Mutating a minibinder against 5-formyltetrahydrofolate cyclo-ligase

The target is 5-formyltetrahydrofolate cyclo-ligase from Clostridiaceae.

Target sequence: MKSDLRKKIKNIRNNMDITNKMNLDNLIYNRIINSKNYIKSKMIFVYVSLKEEVDTHRLINKALLDGKSVCVPKIISKDEGMEAIKINKFQDLHKSKYDILEPLNFENKVDREYIDLILIPGISFDLKGGRIGYGGGFYDRFLNYNNLHSKNIGLCYEFQIVKKVPMDGFDMGVHGIITESREMYFN

Starting binder sequence: MTKEEQIKILESYAENNPYRIDKVKKALKKKYGLDLTEEEVKKILEYWYFEGLTIEQAIELLKKE

Predicted structure:
Amino acid sequence: MKSDLRKKIKNIRNNMDITNKMNLDNLIYNRIINSKNYIKSKMIFVYVSLKEEVDTHRLINKALLDGKSVCVPKIISKDEGMEAIKINKFQDLHKSKYDILEPLNFENKVDREYIDLILIPGISFDLKGGRIGYGGGFYDRFLNYNNLHSKNIGLCYEFQIVKKVPMDGFDMGVHGIITESREMYFN
Amino acid sequence: MTKEEQIKILESYAENNPYRIDKVKKALKKKYGLDLTEEEVKKILEYWYFEGLTIEQAIELLKKE
């Protein structure tokens, strides 16, 4: 069920025309930077986007230029999950053995309780805050934290929204989503 | 932001992102029939990235130059 949905959405995303993706990413970018959660945030935890994901590279540079503190994921291991690591400039990011851009070390680790806004990737979302990730459980474990005070906002394209996400007991949802067409918040 | 900083950001973006100059150039030719130089494509990327323009708006500005 989840694997079939992941495959379907990945195929649609992989076949998106590049100029259309660029325009959609600009619409999402503008919605993010004009959102109240972004404007009031001081510490943002944001994924560093892969080629098929909603672009965050531009957003990372904008947030740093706006004087915000920015942290990004660094993977410890499949079993240990990930940490939020503060960066000062985009050039602090380097390709890891997992072929993602991340900081070189864990020295600038940010305690999760100080994060105001988490921008979360996913394969699919629903309109009740359900989320399907890539299958590693990294965000589910990261978000499952007692003193987490952040607003947790998914970034996706409209075609990634489904009627109902099948949720397991370990799955963590989001407080809202931002797409090229709208901002939506859930109780 | 200085021009040098903008160039570094855009180069890093082009290297690590699907919006590389060669891919954008091919897409612009296929979709709009525009056979642009790499410098012209770089200008479209600059408008898109730094000014927040749509690809169509960036093309329109390029035509005025």

All structures and binding effects here come from computation rather than measurement.

Q: The binder's loop residue Pro18 rests on the target's Lys51, while Ile55 in helix 4 packs against the target's Thr19, Met22 and Asn23. What do P18F and I55R do together?

A: Predicted affinity falls sharply, and the mutant cannot be placed reliably on the target. Arginine may suit the greasy Met22 poorly, or phenylalanine may crowd the loop. The starting design remains the incumbent, the best so far.

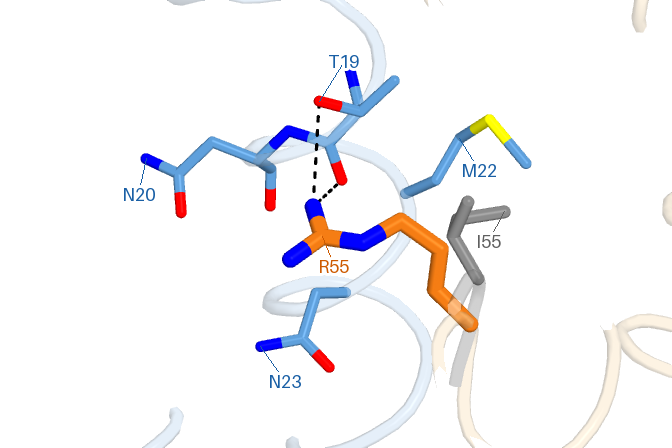
I55R beside the target's Thr19, Met22 and Asn23, with the old side chain gray, the new one orange and target residues blue. Only one of the repeated predictions is pictured each time, with dashes for its possible hydrogen bonds; the text counts only contacts that most of the models share.

Q: Lys31 in binder helix 2 forms a salt bridge with the target's Asp17 and hydrogen bonds to its Thr19 and Asn20. Glu56 in helix 4 hydrogen bonds to target Asn23. How do K31Y and E56N fare?

A: The pair is predicted to weaken binding. Tyr31 merely leans on Asp17, Asn56 makes no lasting contact, and the binder shifts, losing hydrogen bonds elsewhere. Removing charged anchors probably loosens its hold.

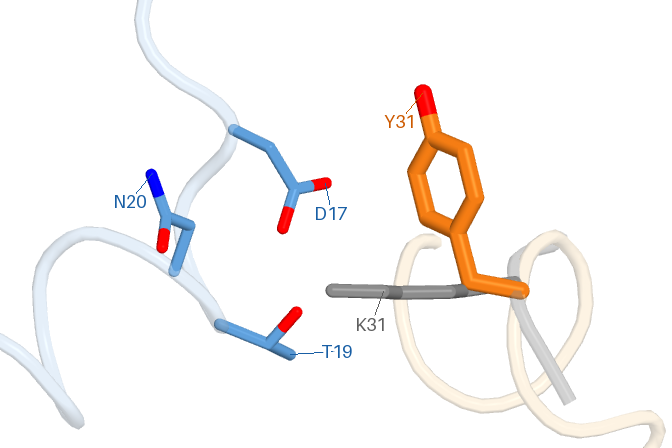
K31Y with the target's Asp17, Thr19 and Asn20.

Q: The binder's loop residue Gly52 grazes the target's Asn26, Asn30 and Arg58, and Ile55 covers its Thr19, Met22 and Asn23. What comes of G52A with I55P?

A: This mutant is a poorer predicted binder. Ala52 gains a backbone hydrogen bond to Asn26, but Pro55 loses the Thr19 contact and the backbone bond to Asn23. Proline has no amide hydrogen to donate, a plausible cause, though the alanine may contribute.

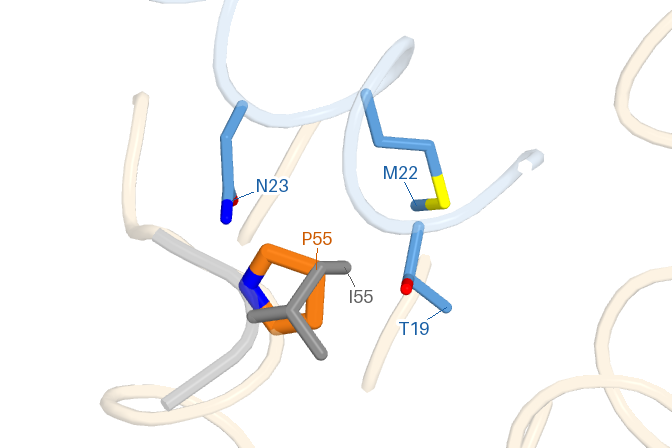
I55P with the target's Thr19, Met22 and Asn23.

Q: What if K31I alone replaces the binder lysine that engages the target's Asp17, Thr19 and Asn20?

A: Predicted affinity is far lower, with no dependable binding arrangement. Neither isoleucine nor the earlier tyrosine carries a charge, suggesting that this polar patch needs a positive partner.

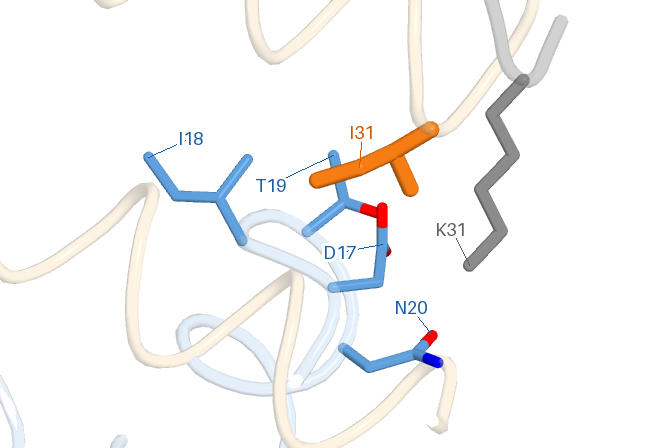
K31I laid onto the incumbent's pose, near the target's Asp17, Thr19 and Asn20.

Q: Tyr49 in binder helix 3 packs on the target's Arg58, bonds to it through the backbone and hydrogen bonds to target Asn61. What does Y49N do?

A: It is predicted to diminish binding. Asn49 keeps only the backbone bond, and contacts rearrange elsewhere, with binder Tyr13 letting go of target Asp55. Asparagine seems too short to cover Arg58 or reach Asn61.

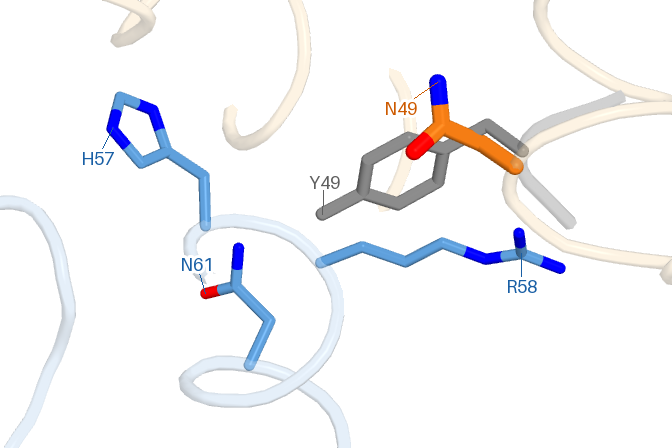
Y49N with the target's His57, Arg58 and Asn61.

Q: The binder's Thr54, in the loop before helix 4, packs on target Asn23. What happens with T54M?

A: Predicted affinity rises, and this mutant becomes the incumbent. Met54 keeps the Asn23 contact and also reaches target Leu27. Its long, flexible side chain probably covers hydrophobic surface that threonine leaves exposed.

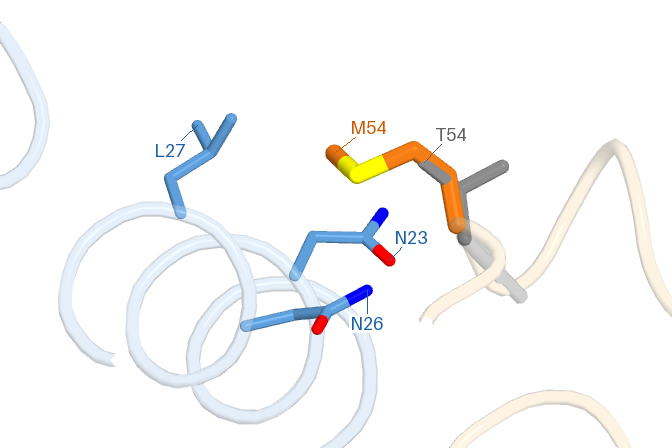
T54M with the target's Asn23, Asn26 and Leu27.

Q: In the incumbent, the loop residue Asn17 only brushes the target's Asp55 and His57. How does N17S compare?

A: It is predicted to strengthen binding and is kept alongside T54M. Ser17 just skims His57, so the contacts offer no clear explanation. A smaller side chain may let the loop settle more comfortably.

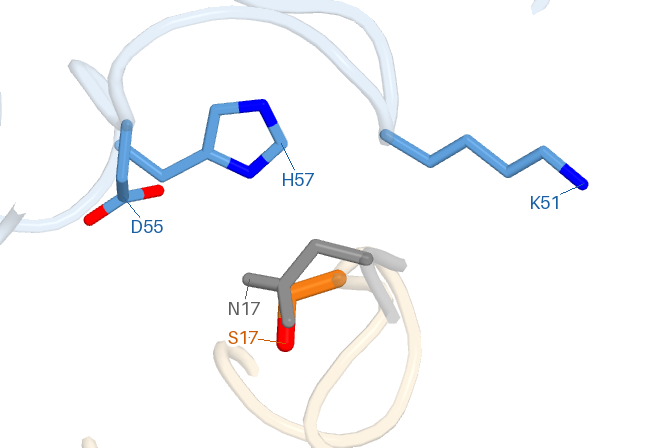
N17S with the target's Lys51, Asp55 and His57.

Q: Ile9 in binder helix 1 hardly meets target Asn61, while Ile55 packs on the target's Met22 and Asn23. What follows from I9F and I55F?

A: Predicted affinity falls a long way. Phe9 packs on the target's Asn61 and Phe90, and Phe55 trades side-chain packing on Asn23 for Thr19. Meanwhile, binder Ala27 and Tyr32 lose touch with target Ile18 and Thr19. Either ring could be propping helix 2 away, so new contacts need not mean a better fit.

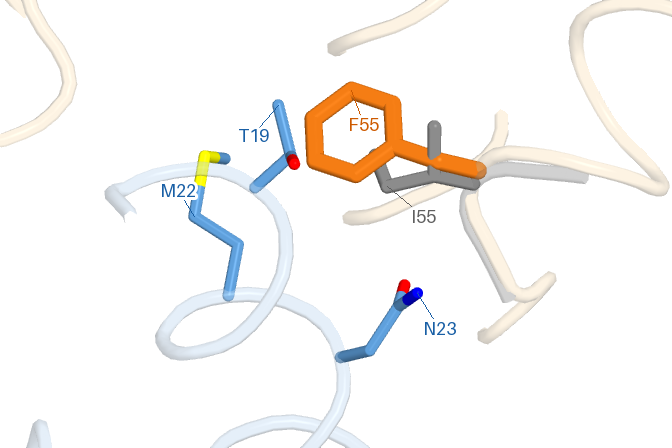
I55F with the target's Thr19, Met22 and Asn23.

Q: Val24 in binder helix 2 sits against target Met22. What is the effect of V24E?

A: The mutant is a much poorer predicted binder, and its position on the target is uncertain. Burying a carboxylate against methionine is probably costly.

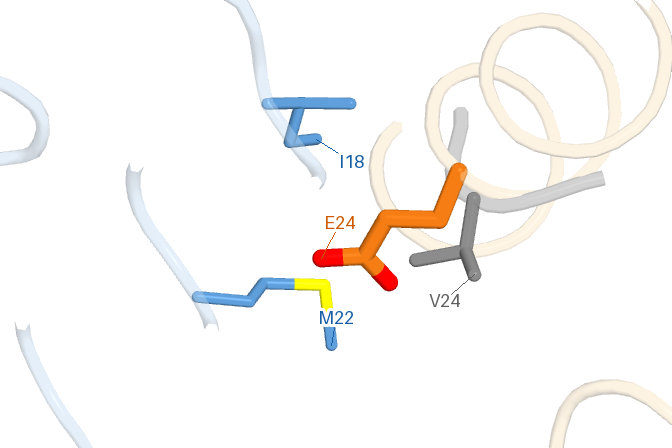
V24E laid onto the incumbent's pose, beside the target's Ile18 and Met22.

Q: The binder's loop residue Tyr19 packs on the target's Ile18, Lys21 and Met22 and hydrogen bonds to Lys21 and Asp25. Leu53, in another loop, makes a backbone bond to target Asn26. What about Y19E with L53T?

A: Together they are predicted to weaken binding greatly. Neither new residue holds a contact, and the binder moves, with helix 1 losing contacts too. Glutamate lacks tyrosine's broad ring and could repel Asp25, although L53T may share the blame.

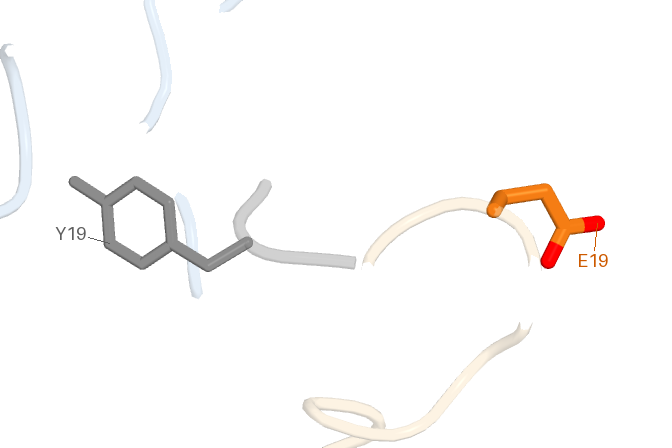
Y19E with the old binder laid onto the new pose, and no target residue close enough to draw.

Q: Lys43 in binder helix 3 has no regular partner on the target. What does K43E do?

A: Predicted affinity drops steeply, and no trustworthy complex emerges. The contacts do not explain this, though reversing the charge might disturb the binder's own fold.

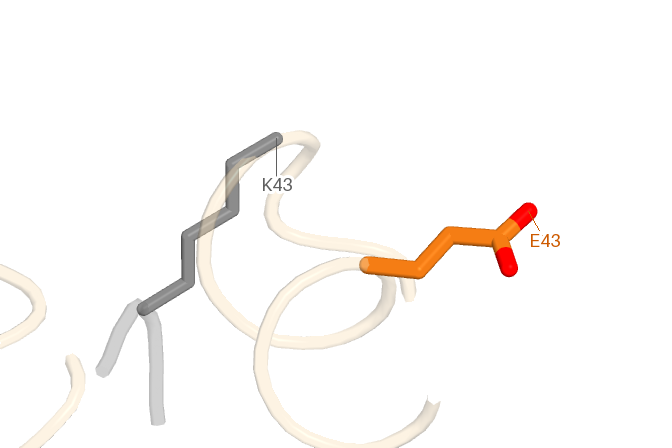
K43E laid onto the incumbent's pose, with no target residue close enough to draw.

Q: Binder Val24 touches target Met22, and binder Met54 lies along the target's Asn23, Asn26 and Leu27. How do V24G and M54T fare?

A: Predicted affinity is much lower. Gly24 has no stable contact, and Thr54 no longer reaches Leu27. Returning to threonine undoes an earlier gain, and glycine probably adds to the cost by leaving a gap and loosening helix 2.

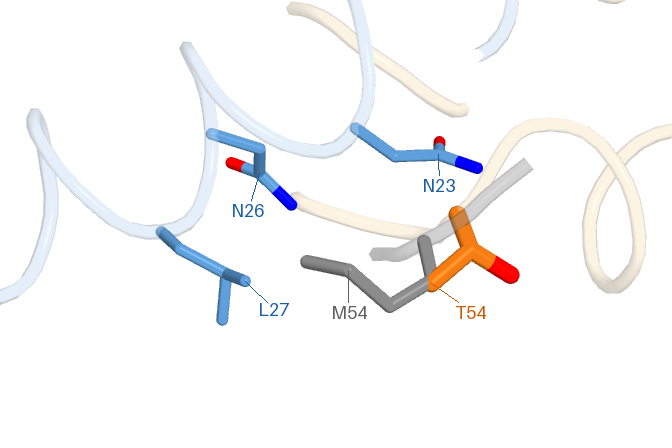
M54T with the target's Asn23, Asn26 and Leu27.

Q: Trp48 in binder helix 3 packs on the target's Met22 and Asn26, hydrogen bonds to Met22's backbone and makes a backbone bond with target Arg58. Binder Ile55 also packs on Met22, as well as target Asn23. What do W48V and I55L bring?

A: They are predicted to diminish binding markedly. Val48 only packs on Asn26, while Leu55 keeps its backbone bond to Asn23 but packs on target Thr19 instead. Both leave Met22, which likely accounts for the loss.

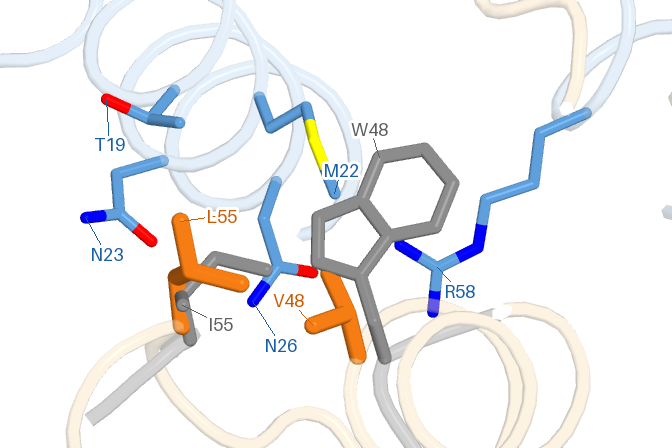
W48V and I55L with the target's Thr19, Met22, Asn23, Asn26 and Arg58.

Q: Ser12 in binder helix 1 hydrogen bonds to target Gln91, and binder Pro18 rests on target Lys51. What results from S12E and P18A?

A: The pair is predicted to boost binding, and both mutations join the incumbent. Glu12 packs on Gln91 as well as bonding to it, and Ala18 still touches Lys51. Binder Tyr19 gains hydrogen bonds to the target backbone at Lys21 and Met22. Glutamate's reach, a more pliable loop, or both could be responsible.

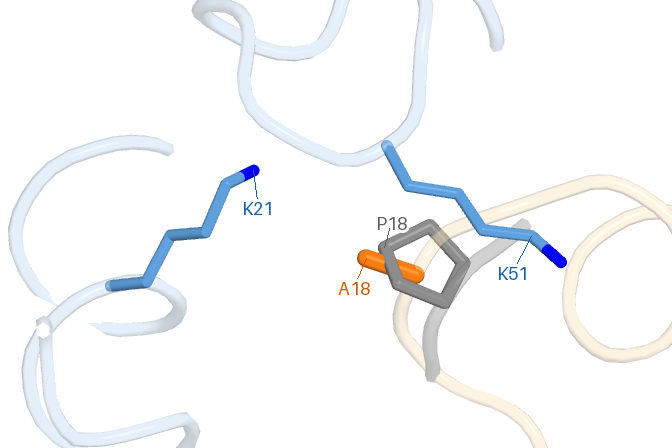
P18A with the target's Lys21 and Lys51.

Q: Neither Glu15 in binder helix 1 nor Leu61 in helix 4 makes sustained contact with the target. What happens with E15K and L61E?

A: The mutant is a better predicted binder, so both are carried forward. The new residues stay off the target too, leaving the gain unexplained by contacts. Helix stability or surface charge may play a part.

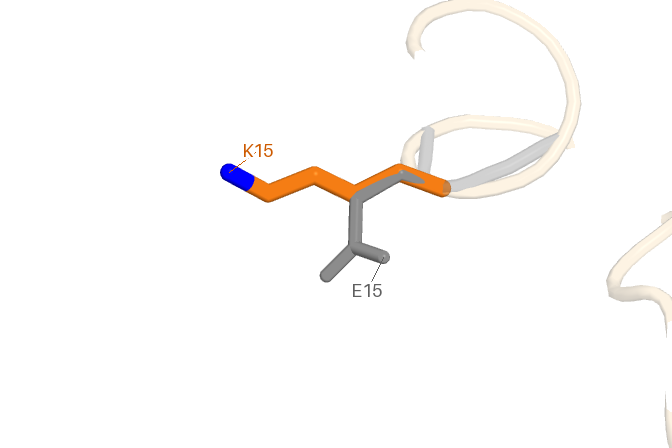
E15K, with no target residue close enough to draw.

Q: Tyr13 in binder helix 1 hydrogen bonds to target Asp55 and packs against it, His57 and Arg58. How does Y13Q compare?

A: Predicted affinity falls heavily. Gln13 retains only His57, and binder Glu12 and Asn16 lose their contacts with target Gln91 and Phe90. The ring appears to seat this whole stretch of helix.

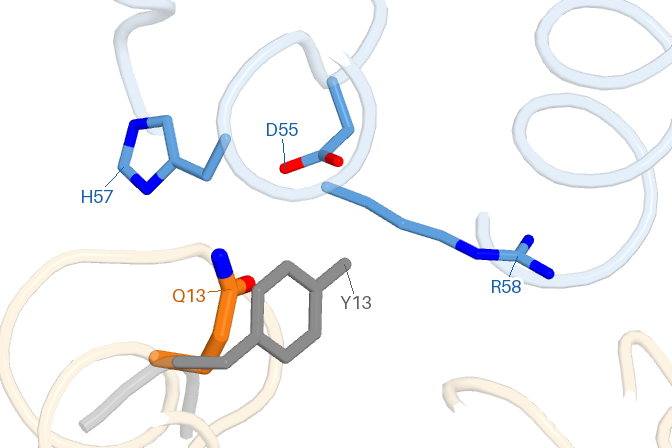
Y13Q with the target's Asp55, His57 and Arg58.

Q: Leu28 in binder helix 2 packs on target Thr19, and the backbone of binder Leu53 bonds to target Asn26. What comes of L28Y with L53K?

A: They are predicted to weaken binding severely, leaving no convincing placement. Tyrosine may be too bulky beside Thr19, or Leu53's side chain may be needed to brace its loop.

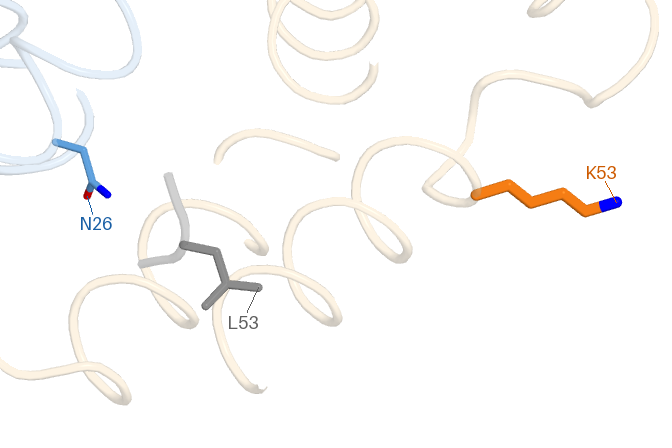
L53K laid onto the incumbent's pose, near the target's Asn26.

Q: Binder Ala18 lies against target Lys51. What does A18V do?

A: Predicted affinity is lower, and alanine stays. Val18 still packs on Lys51, so the contacts do not reveal why. Branching may constrain the loop, which would fit the earlier results with proline and phenylalanine, though both involve a second mutation.

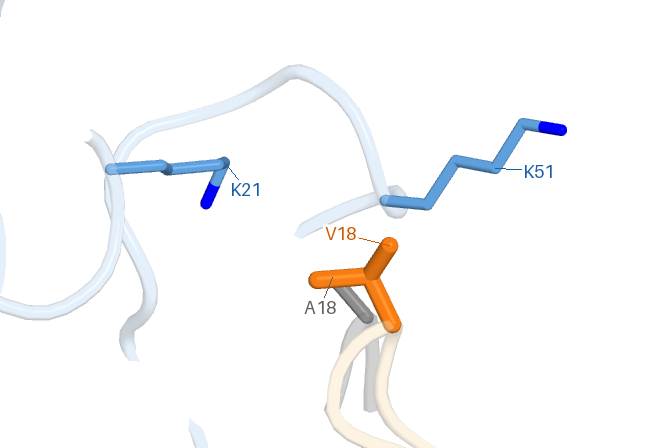
A18V with the target's Lys21 and Lys51.

The best design overall carries S12E, E15K, N17S, P18A, T54M and L61E. Its interface is modelled with confidence, and it is a far better predicted binder than the start.

Final binder sequence: MTKEEQIKILEEYAKNSAYRIDKVKKALKKKYGLDLTEEEVKKILEYWYFEGLMIEQAIEELKKE

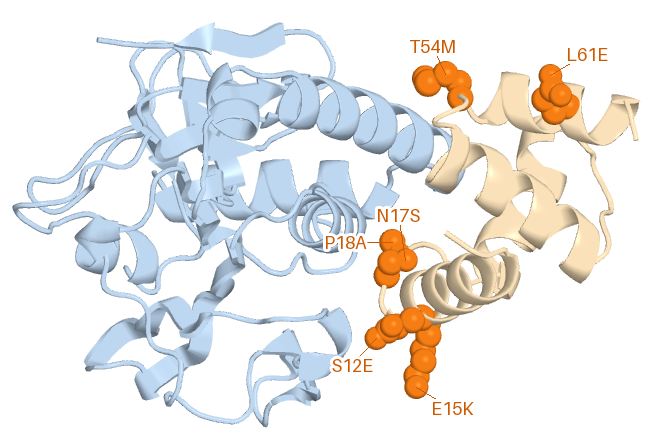
The whole final complex, with the target pale blue, the binder pale orange and the side chains that differ from the start as orange spheres.

The predictions favor a binder that surrounds the target's Met22 with nonpolar and aromatic side chains: Tyr19, Val24, Trp48 and Ile55. Of these, only Val24 is changed on its own, so the case for the others is less direct. Beside this patch, they favor a long hydrophobic residue at binder position 54 to reach target Leu27, and lysine at 31 to pair with target Asp17. Tyrosines at binder positions 13 and 49 supply both packing and hydrogen bonds across the target's Asp55, His57, Arg58 and Asn61.

Small residues are preferred at binder positions 17 and 18, and glutamate at 12 is compatible with target Gln91. The predictions argue against putting charge next to Met22, shrinking the aromatic anchors or removing Lys31's charge, and more tentatively against extra bulk near target Thr19. They also advise care away from the interface, since changes as remote as K43E can greatly lower predicted affinity.